# Fitting a nanobody to a CHC2 zinc finger

How does a binder grip a surface that mixes charged side chains, aromatic rings and exposed backbone? Covering polar groups strips away their water, so the binder must offer them suitable partners while also fitting the nonpolar patches nearby. That is the problem posed by a CHC2-type zinc finger domain-containing protein from Betaproteobacteria, where the site spans loops, a short stretch of strand and a helical face.

Target sequence: MNTARFERSTLPDPVAYFNREGLRLVGRGRWRSVVCPFHDDARPSLRVNVDTGAYKCMACGAKGGDVLAFHRQRHGLSFVQAARDLGAMA

Starting nanobody: DVQLVESGGGLVQPGGSLRLSCAASGDTFSRLIMGWYRQAPGKQRELVATIPGIGGGNYADSVKGRFTISRDNAKNTVYLQMNSLRPEDTAVYYCNAIRYDRGGSRYSYWGQGTLVTVSS

Structure prediction before any mutation:
């Protein structure tokens, strides 16, 4: 039996993921805004791509390429811990 | 509760360097998103830099290339290396920690601040 492996195709849909994390997406279209979780202010400075999960904060510069990177950064998790949390370990 | 104690502030000449430290206690340090903010007299507190538990510093545009944020998770400490200091960097520098619970609630904690004065 093989050990568990990462399966990118099982990562949650970005909109579903951000809703699960309690983050309110503002706006319409591919790029939405949310209050940045990576620095302390109330402005919706984080831009999020709802197709890919890519993100960048226009205020603090926090960025990543998918919901896995976001989950790792927000919660201080290793790759494996975050992948397991997101149901992406087979 | 998280407690934060800053140190390393002082008087420095323009072009000089200074390293700030912030010791954290009261939570699992690797779960904290650490940051530095500053407040100059008569101005609003502003973001300087942040670093999540997994590393990778993020910076305000005004300090990019001059300041480096880092953390030592074994010592529960975050650092701000400030190089090429300018008089406009004069401010009280505050350490910040952000923690999220599993329900997504944010908890934000602040240190008492350490004064940095850049002057001839």
């Amino acid at each position: 039996m093989n050990t568990a492996r990462f399966e990118r195709s099982t990562l949650p849909d970005p909109v579903a993921y951000f809703n699960r994390e309690g983050l309110r997406l503002v706006g319409r279209g591919r790029w939405r805004s949310v209050v940045c979780p990576f620095h302390d202010d109330a402005r919706p400075s984080l831009r999020v791509n709802v197709d890919t999960g890519a993100y960048k904060c226009m205020a603090c510069g926090a960025k990543g390429g998918d919901v896995l990177a976001f989950h790792r950064q927000r919660h201080g998790l290793s790759f494996v811990q975050a992948a397991r949390d997101l149901g992406a370990m087979a | 509760d998280v407690q934060l104690v800053e140190s390393g502030g002082g008087l420095v000449q323009p072009g000089g360097s200074l390293r700030l430290s912030c010791a954290a206690s009261g939570d699992t340090f690797s779960r904290l998103i650490m940051g530095w903010y500053r407040q100059a007299p008569g101005k609003q507190r502003e973001l300087v830099a942040t670093i999540p538990g997994i590393g990778g510093g993020n910076y305000a545009d005004s300090v990019k290339g001059r300041f480096t944020i880092s953390r030592d998770n074994a010592k529960n400490t975050v650092y701000l290396q400030m190089n090429s200091l300018r008089p406009e960097d004069t401010a009280v520098y505050y350490c910040n920690a952000i923690r999220y619970d599993r329900g997504g609630s944010r908890y934000s904690y602040w240190g008492q601040g350490t004064l940095v004065t850049v002057s001839s």

All structures and binding outcomes here are predictions drawn from a modelled interface, not measurements. Residues are numbered sequentially along each chain, without an antibody numbering scheme. Every replacement is in the nanobody, and each mutant is compared with the template, the best design so far.

## The helix end and the His39 loop

Ile54, in CDR2, rests against the target's Arg72, Gln73 and Gly76 at the end of a helix. What happens on changing Ile54 to Gly?

Result: Computed binding goes down. Glycine keeps no steady contact with the target, which suggests that this spot needs a side chain to cover it.

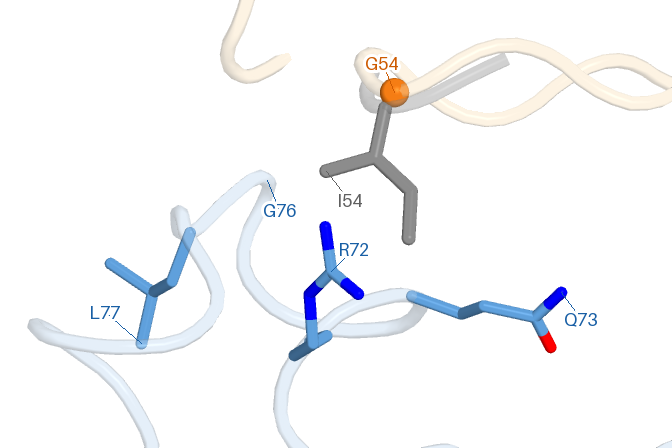
Ile54 to Gly near the target's Arg72, Gln73 and Gly76, with the old side chain gray, the new residue orange and the target blue. Only one of the repeated predictions is pictured each time, with dashes for its possible hydrogen bonds; the description keeps to bonds found in a majority of the models.

In CDR3, Arg106 hydrogen-bonds to the backbone of the target's His39 and Asp41. How does Arg106 to Pro fare?

Result: Computed binding goes down sharply, and the model cannot place the mutant with confidence. Proline cannot donate hydrogen bonds and also constrains the loop; either could be responsible.

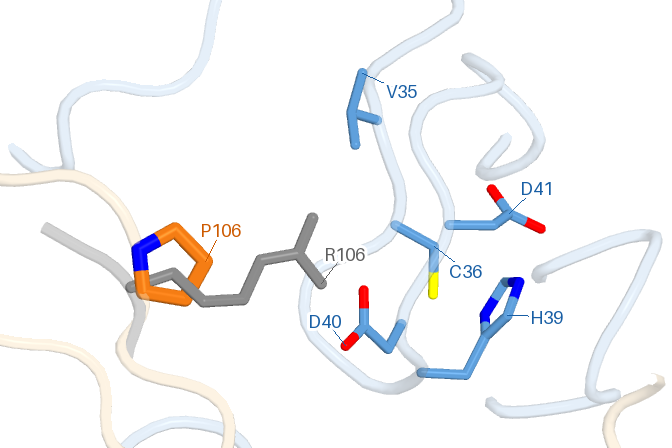
Arg106 to Pro, laid onto the template's pose beside the target's His39, Asp40 and Asp41.

Also in CDR3, Asn96 grazes the target's Asp40, while Ile98 lies against His39 and Asp40. What follows from Asn96 to Glu together with Ile98 to Leu?

Result: There is a large drop in computed binding, with no reliable pose. Glutamate may repel Asp40, or leucine's different branching may spoil the fit. The pair does not separate these possibilities.

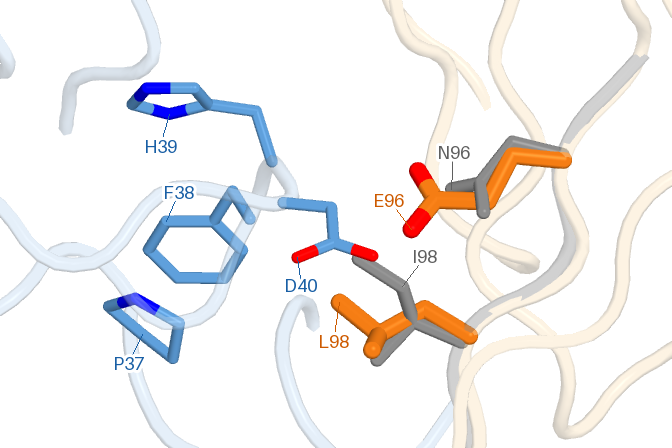
Asn96 to Glu and Ile98 to Leu, laid onto the template's pose near the target's Phe38, His39 and Asp40.

## CDR2, from helix to strand

The template still has Ile54 against the target's Arg72, Gln73 and Gly76. What does Ile54 to Glu do?

Result: Computed binding goes up, and this mutant becomes the template. Glu54 forms a salt bridge with Arg72 and lies against Gly76 and Leu77. A side chain that covers the helix end while offering a polar group probably suits this spot better than pure hydrocarbon.

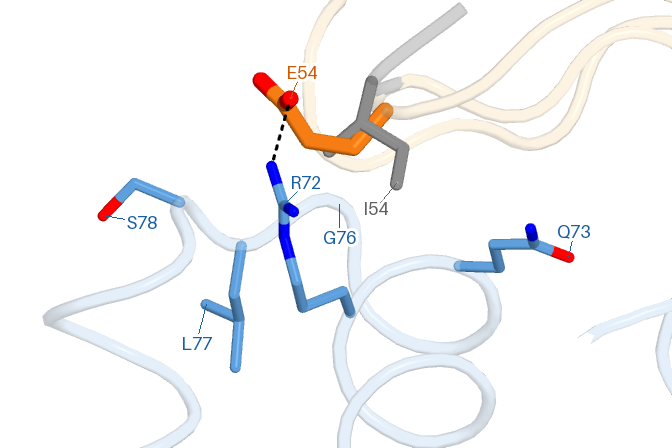
Ile54 to Glu beside the target's Arg72, Gly76 and Leu77.

The nanobody's Gly53 brushes the target's Gly76, and its Asn58 sits on the strand residues Gly61 and Ala62. What comes of combining Gly53 to Pro with Asn58 to Ile?

Result: Computed binding goes down steeply, and the pose becomes uncertain. Proline may forbid a backbone shape that glycine allows, or branched isoleucine may fit poorly on the strand. Neither is tested alone.

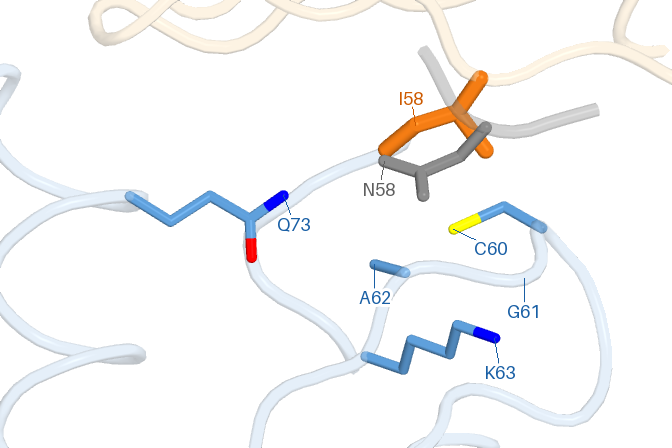
Asn58 to Ile near the target's Cys60, Gly61 and Ala62.

Pro52 of CDR2 leans on the target's Gln73. What is the effect of Pro52 to Lys?

Result: The model finds no convincing pose, and computed binding goes far down. A compact ring that shapes the loop gives way to a long, flexible, charged chain, which may be hard to accommodate so close to the target.

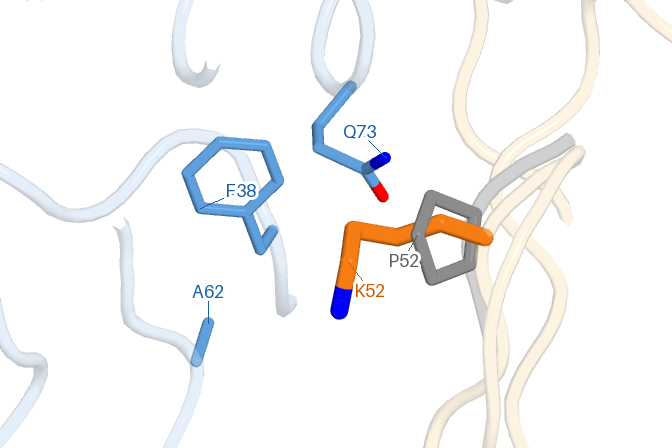
Pro52 to Lys near the target's Phe38, Ala62 and Gln73.

The nanobody's Thr50 touches the target's His39, and its Tyr59 makes a backbone-to-backbone hydrogen bond with Cys60. What about Thr50 to Ile with Tyr59 to Phe?

Result: Computed binding goes up, and both replacements join the template. Ile50 lies against Cys60, and Phe59 against the target's Phe38, Gly61, Ala62 and Gln73. Elsewhere, the nanobody's Arg45 gains a salt bridge to Asp40 and its Gly55 a backbone hydrogen bond to Gln73, while Asn58 leaves the strand and Ile98 leaves Asp40.

Each replacement removes a hydroxyl, which plausibly suits this fairly nonpolar patch. With contacts rearranging so widely, neither can take the credit alone.

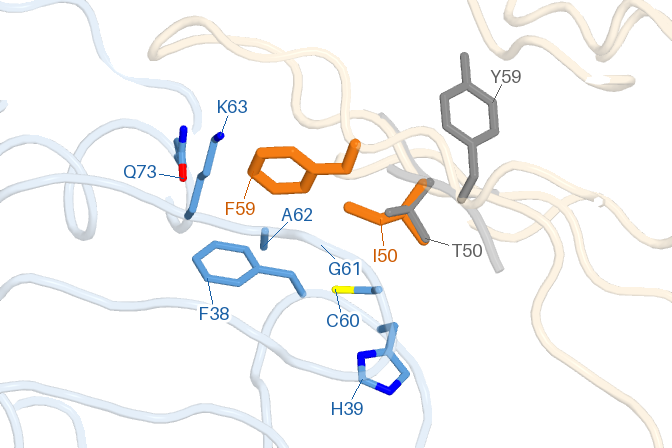
Thr50 to Ile and Tyr59 to Phe near the target's Phe38, His39 and Cys60, with the old binder laid onto the new pose.

## Around Arg74 and His75

Gly56 in CDR2 only skims the target's Gln73, and Asp101 in CDR3 only skims His75. How does the interface respond to Gly56 to Leu plus Asp101 to Ile?

Result: Computed binding goes down. Neither new side chain holds a steady contact. The nanobody's Asn58 and Ile98 regain their earlier contacts, but Arg45 loses its salt bridge, Gly55 its hydrogen bond and Phe59 its contact with the target's Ala62. The added hydrocarbon seems to find nothing to cover, and may disturb the loops.

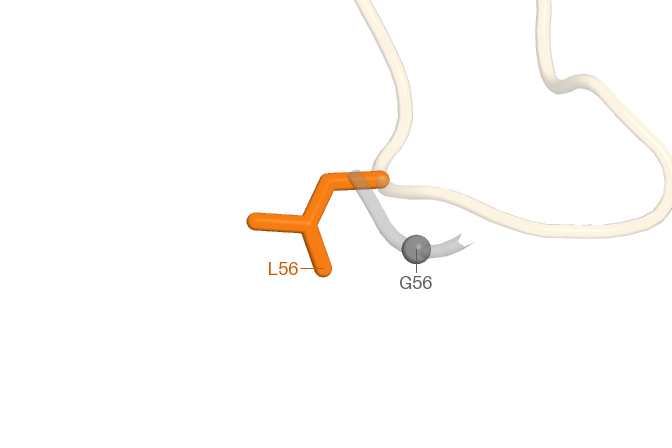
Gly56 to Leu, with the old binder laid onto the new pose and no target residue close enough to draw.

Arg31 in CDR1 lightly touches the target's His75, Gly76 and Leu77, while Gly104 in CDR3 grazes Arg74. Where do Arg31 to Asn and Gly104 to Gln lead?

Result: Computed binding goes down by a wide margin. Asn31 still brushes His75 and Gly76, and Gln104 reaches the target's Glu21 and hydrogen-bonds to the backbone of Arg20 and Gly22. The nanobody's Asn58 and Ile98 again recover contacts, but Tyr37 and Arg45 lose contacts with Asp40, and Gly55 with Gln73. New bonds at the rim may come at the centre's expense, though the contacts do not clearly explain so large a fall.

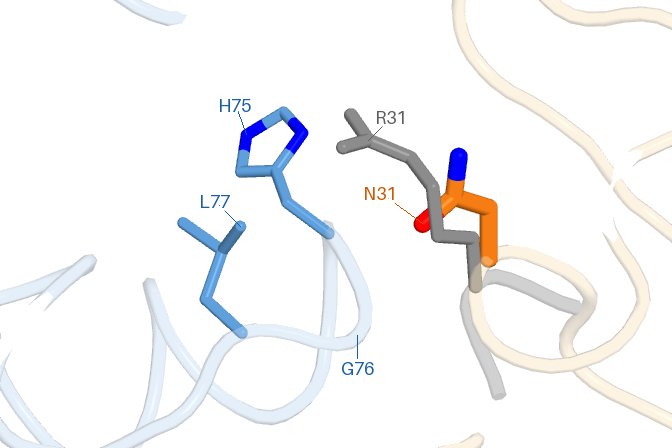
Arg31 to Asn beside the target's His75, Gly76 and Leu77.

Tyr100 of CDR3 lies against the target's Pro37 and Arg74 and hydrogen-bonds to the Pro37 backbone. What does Tyr100 to Trp bring?

Result: Computed binding goes up, and Trp100 is carried forward. It keeps the same partners and the hydrogen bond, so its broader ring probably covers the proline and arginine more fully. At the target's Asp40, the nanobody's Ile98 and Ser108 gain contacts while Tyr37 and Arg45 lose some. Phe59 also leaves the target's Gln73.

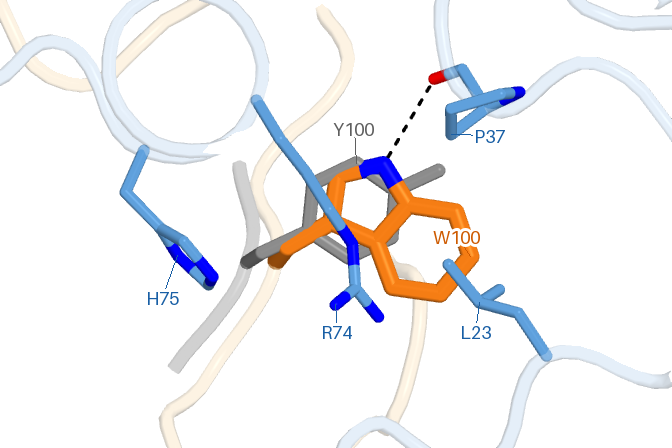
Tyr100 to Trp near the target's Leu23, Pro37 and Arg74.

## The helical face and Phe38

The template's Glu54 pairs with the target's Arg72 and touches Gly76 and Leu77. What happens with Glu54 to Thr?

Result: Computed binding holds about level, so Glu54 stays. Threonine rests on Arg72 and Gly76 without a salt bridge, implying that a negative charge is not essential here.

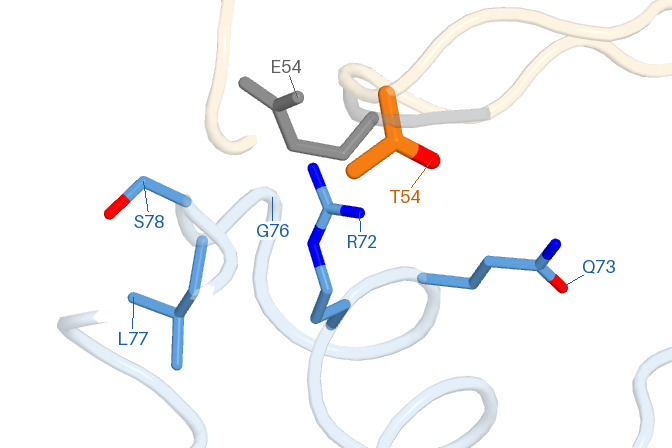
Glu54 to Thr beside the target's Arg72, Gly76 and Leu77.

Arg102 in CDR3 forms a salt bridge with the target's Asp85. How does Arg102 to Tyr compare?

Result: Computed binding is essentially unchanged, and the template keeps arginine. Tyrosine hydrogen-bonds to Asp85 and lies against it and the target's His71 and His75, apparently making up for the lost charge pair.

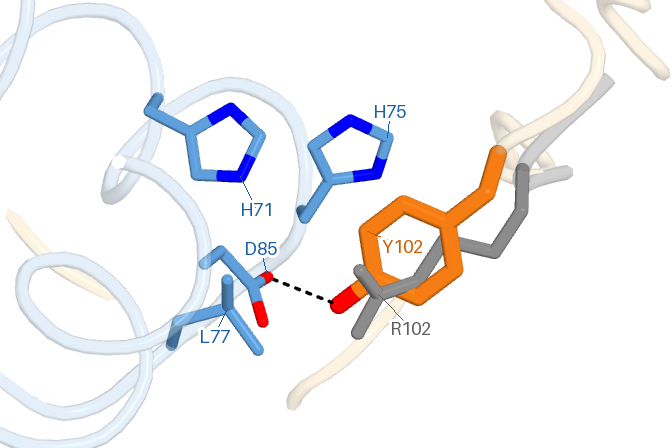
Arg102 to Tyr near the target's His71, His75 and Asp85.

Ile33 in CDR1 contacts the target's Phe38 and Arg74, and Ile50 in CDR2 now contacts both His39 and Cys60. What is the effect of Ile33 to Arg with Ile50 to Val?

Result: Computed binding goes down heavily, with no dependable pose. Arginine would bring a positive charge close to Arg74, while the shorter valine could leave a gap. Either might contribute.

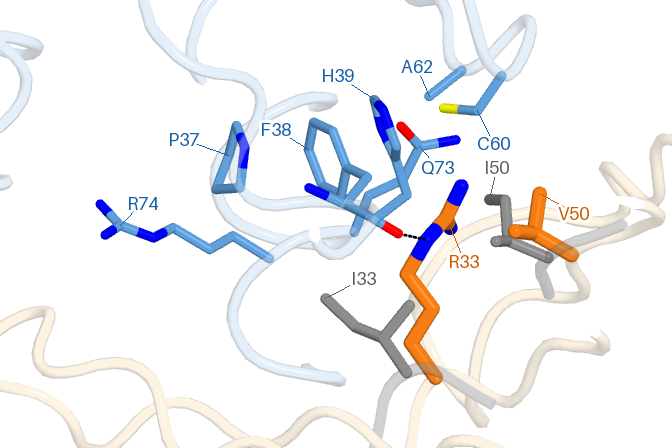
Ile33 to Arg and Ile50 to Val near the target's Phe38, His39, Cys60 and Arg74.

The template's Glu54 and Arg102 form salt bridges with the target's Arg72 and Asp85, respectively. What if Glu54 to Thr and Arg102 to Tyr are made together?

Result: Computed binding stays about the same, and the template stands. Thr54 touches Arg72 and Gly76, Tyr102 touches His75 and hydrogen-bonds to Asp85, and the nanobody's Phe59 gains a backbone hydrogen bond with Cys60. Both salt bridges appear replaceable at once.

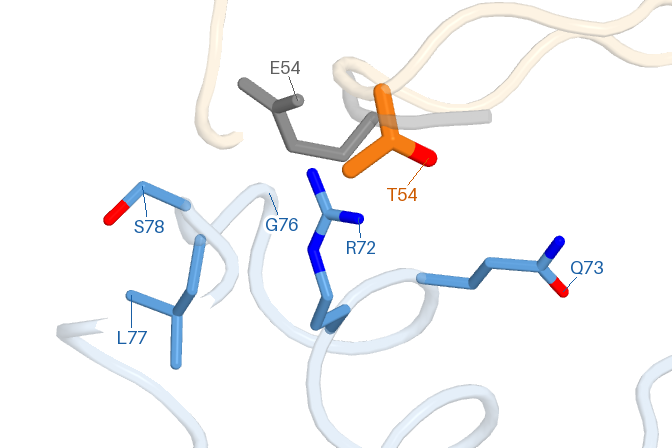
Glu54 to Thr, from the paired mutant, near the target's Arg72, Gly76 and Leu77.

With Glu54 still against the target's Arg72, Gly76 and Leu77, what does Glu54 to Trp do?

Result: Computed binding barely moves, so glutamate remains. Tryptophan spreads over those residues and Ser78, hydrogen-bonding to the backbone of Gly76 and Leu77, and Phe59 again bonds to the target's Cys60. Glutamate, threonine and tryptophan all combine contact with a polar group, which may matter more here than size.

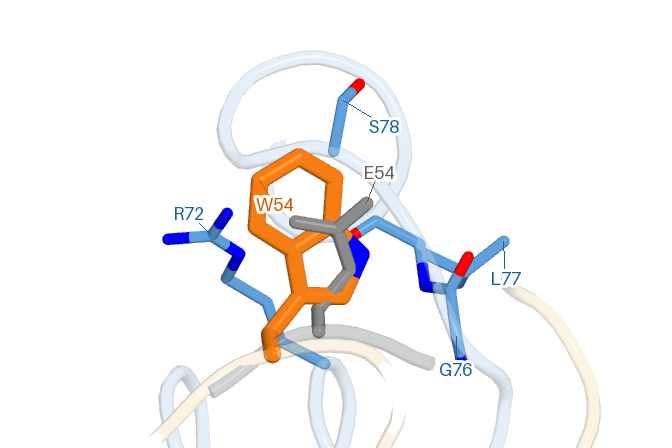
Glu54 to Trp beside the target's Arg72, Gly76, Leu77 and Ser78.

## CDR3 at Asp40

In the current template, Arg106 makes a salt bridge with the target's Asp40. How does Arg106 to Leu fare?

Result: Computed binding goes down sharply. Leucine makes no steady contact, probably because it has neither the reach nor the charge to engage the aspartate.

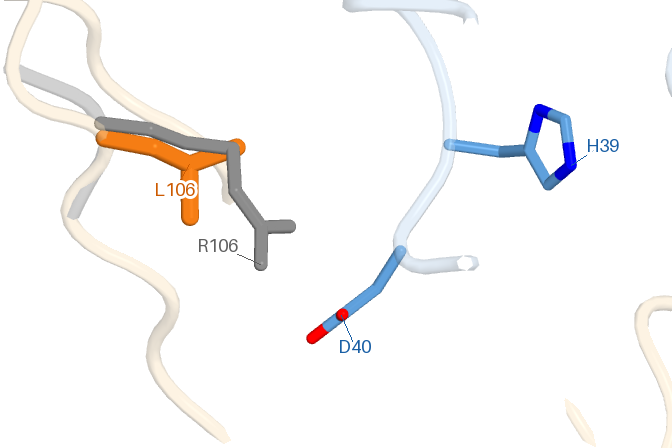
Arg106 to Leu near the target's His39 and Asp40.

Starting from the same salt bridge to the target's Asp40, what about Arg106 to His?

Result: Computed binding goes down, though less than with leucine. Histidine also has no steady contact, while the nanobody's Arg31 settles against the target's His75. Being shorter and mostly neutral, histidine seems a poor substitute for arginine despite its polarity.

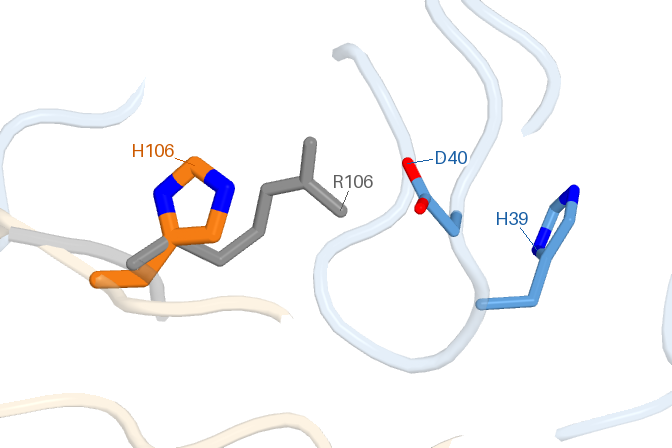
Arg106 to His near the target's His39 and Asp40.

## What this target wants

The best design combines Thr50 to Ile, Ile54 to Glu, Tyr59 to Phe and Tyr100 to Trp. Its computed binding is far above that of the starting nanobody, and its interface is modelled with confidence.

Best design: DVQLVESGGGLVQPGGSLRLSCAASGDTFSRLIMGWYRQAPGKQRELVAIIPGEGGGNFADSVKGRFTISRDNAKNTVYLQMNSLRPEDTAVYYCNAIRWDRGGSRYSYWGQGTLVTVSS

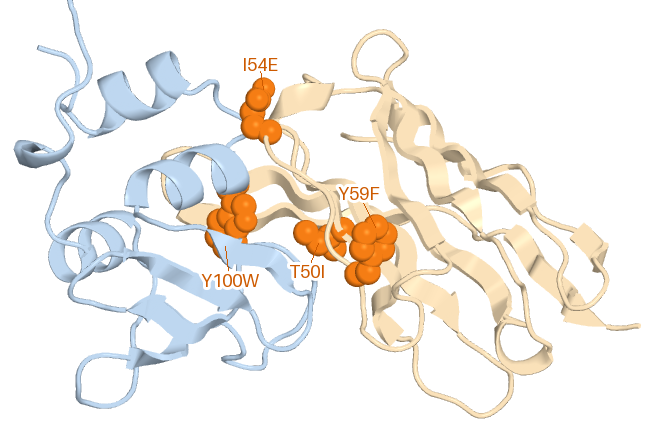
The final complex, with the target pale blue, the nanobody pale orange and side chains that differ from the start as orange spheres.

The predictions favor a binder centred on the target's loop from Pro37 to Asp40. Asp40 takes a salt bridge from the nanobody's Arg106 and hydrogen bonds from Tyr37, Ser108 and Trp110. Around it, they favor nonpolar cover: Ile33 on the target's Phe38, Leu47 and Ile50 on His39 and Cys60, Ile98 on His39, and a broad aromatic at position 100 against Pro37 and Arg74. Phe59 is supported only together with Ile50, and its own contacts vary between models.

The helical face allows more choice. The predictions favor a side chain with a polar group at nanobody position 54, where glutamate, threonine and tryptophan do about equally well, and accept arginine or tyrosine at 102 opposite the target's Asp85.

They disfavor glycine at 54, lysine in place of Pro52, and proline, leucine or histidine in place of Arg106. Paired mutants also caution, less conclusively, against like charges near the target's Asp40 or Arg74, replacing the nanobody's loop glycines, and adding hydrocarbon where it has nothing to cover.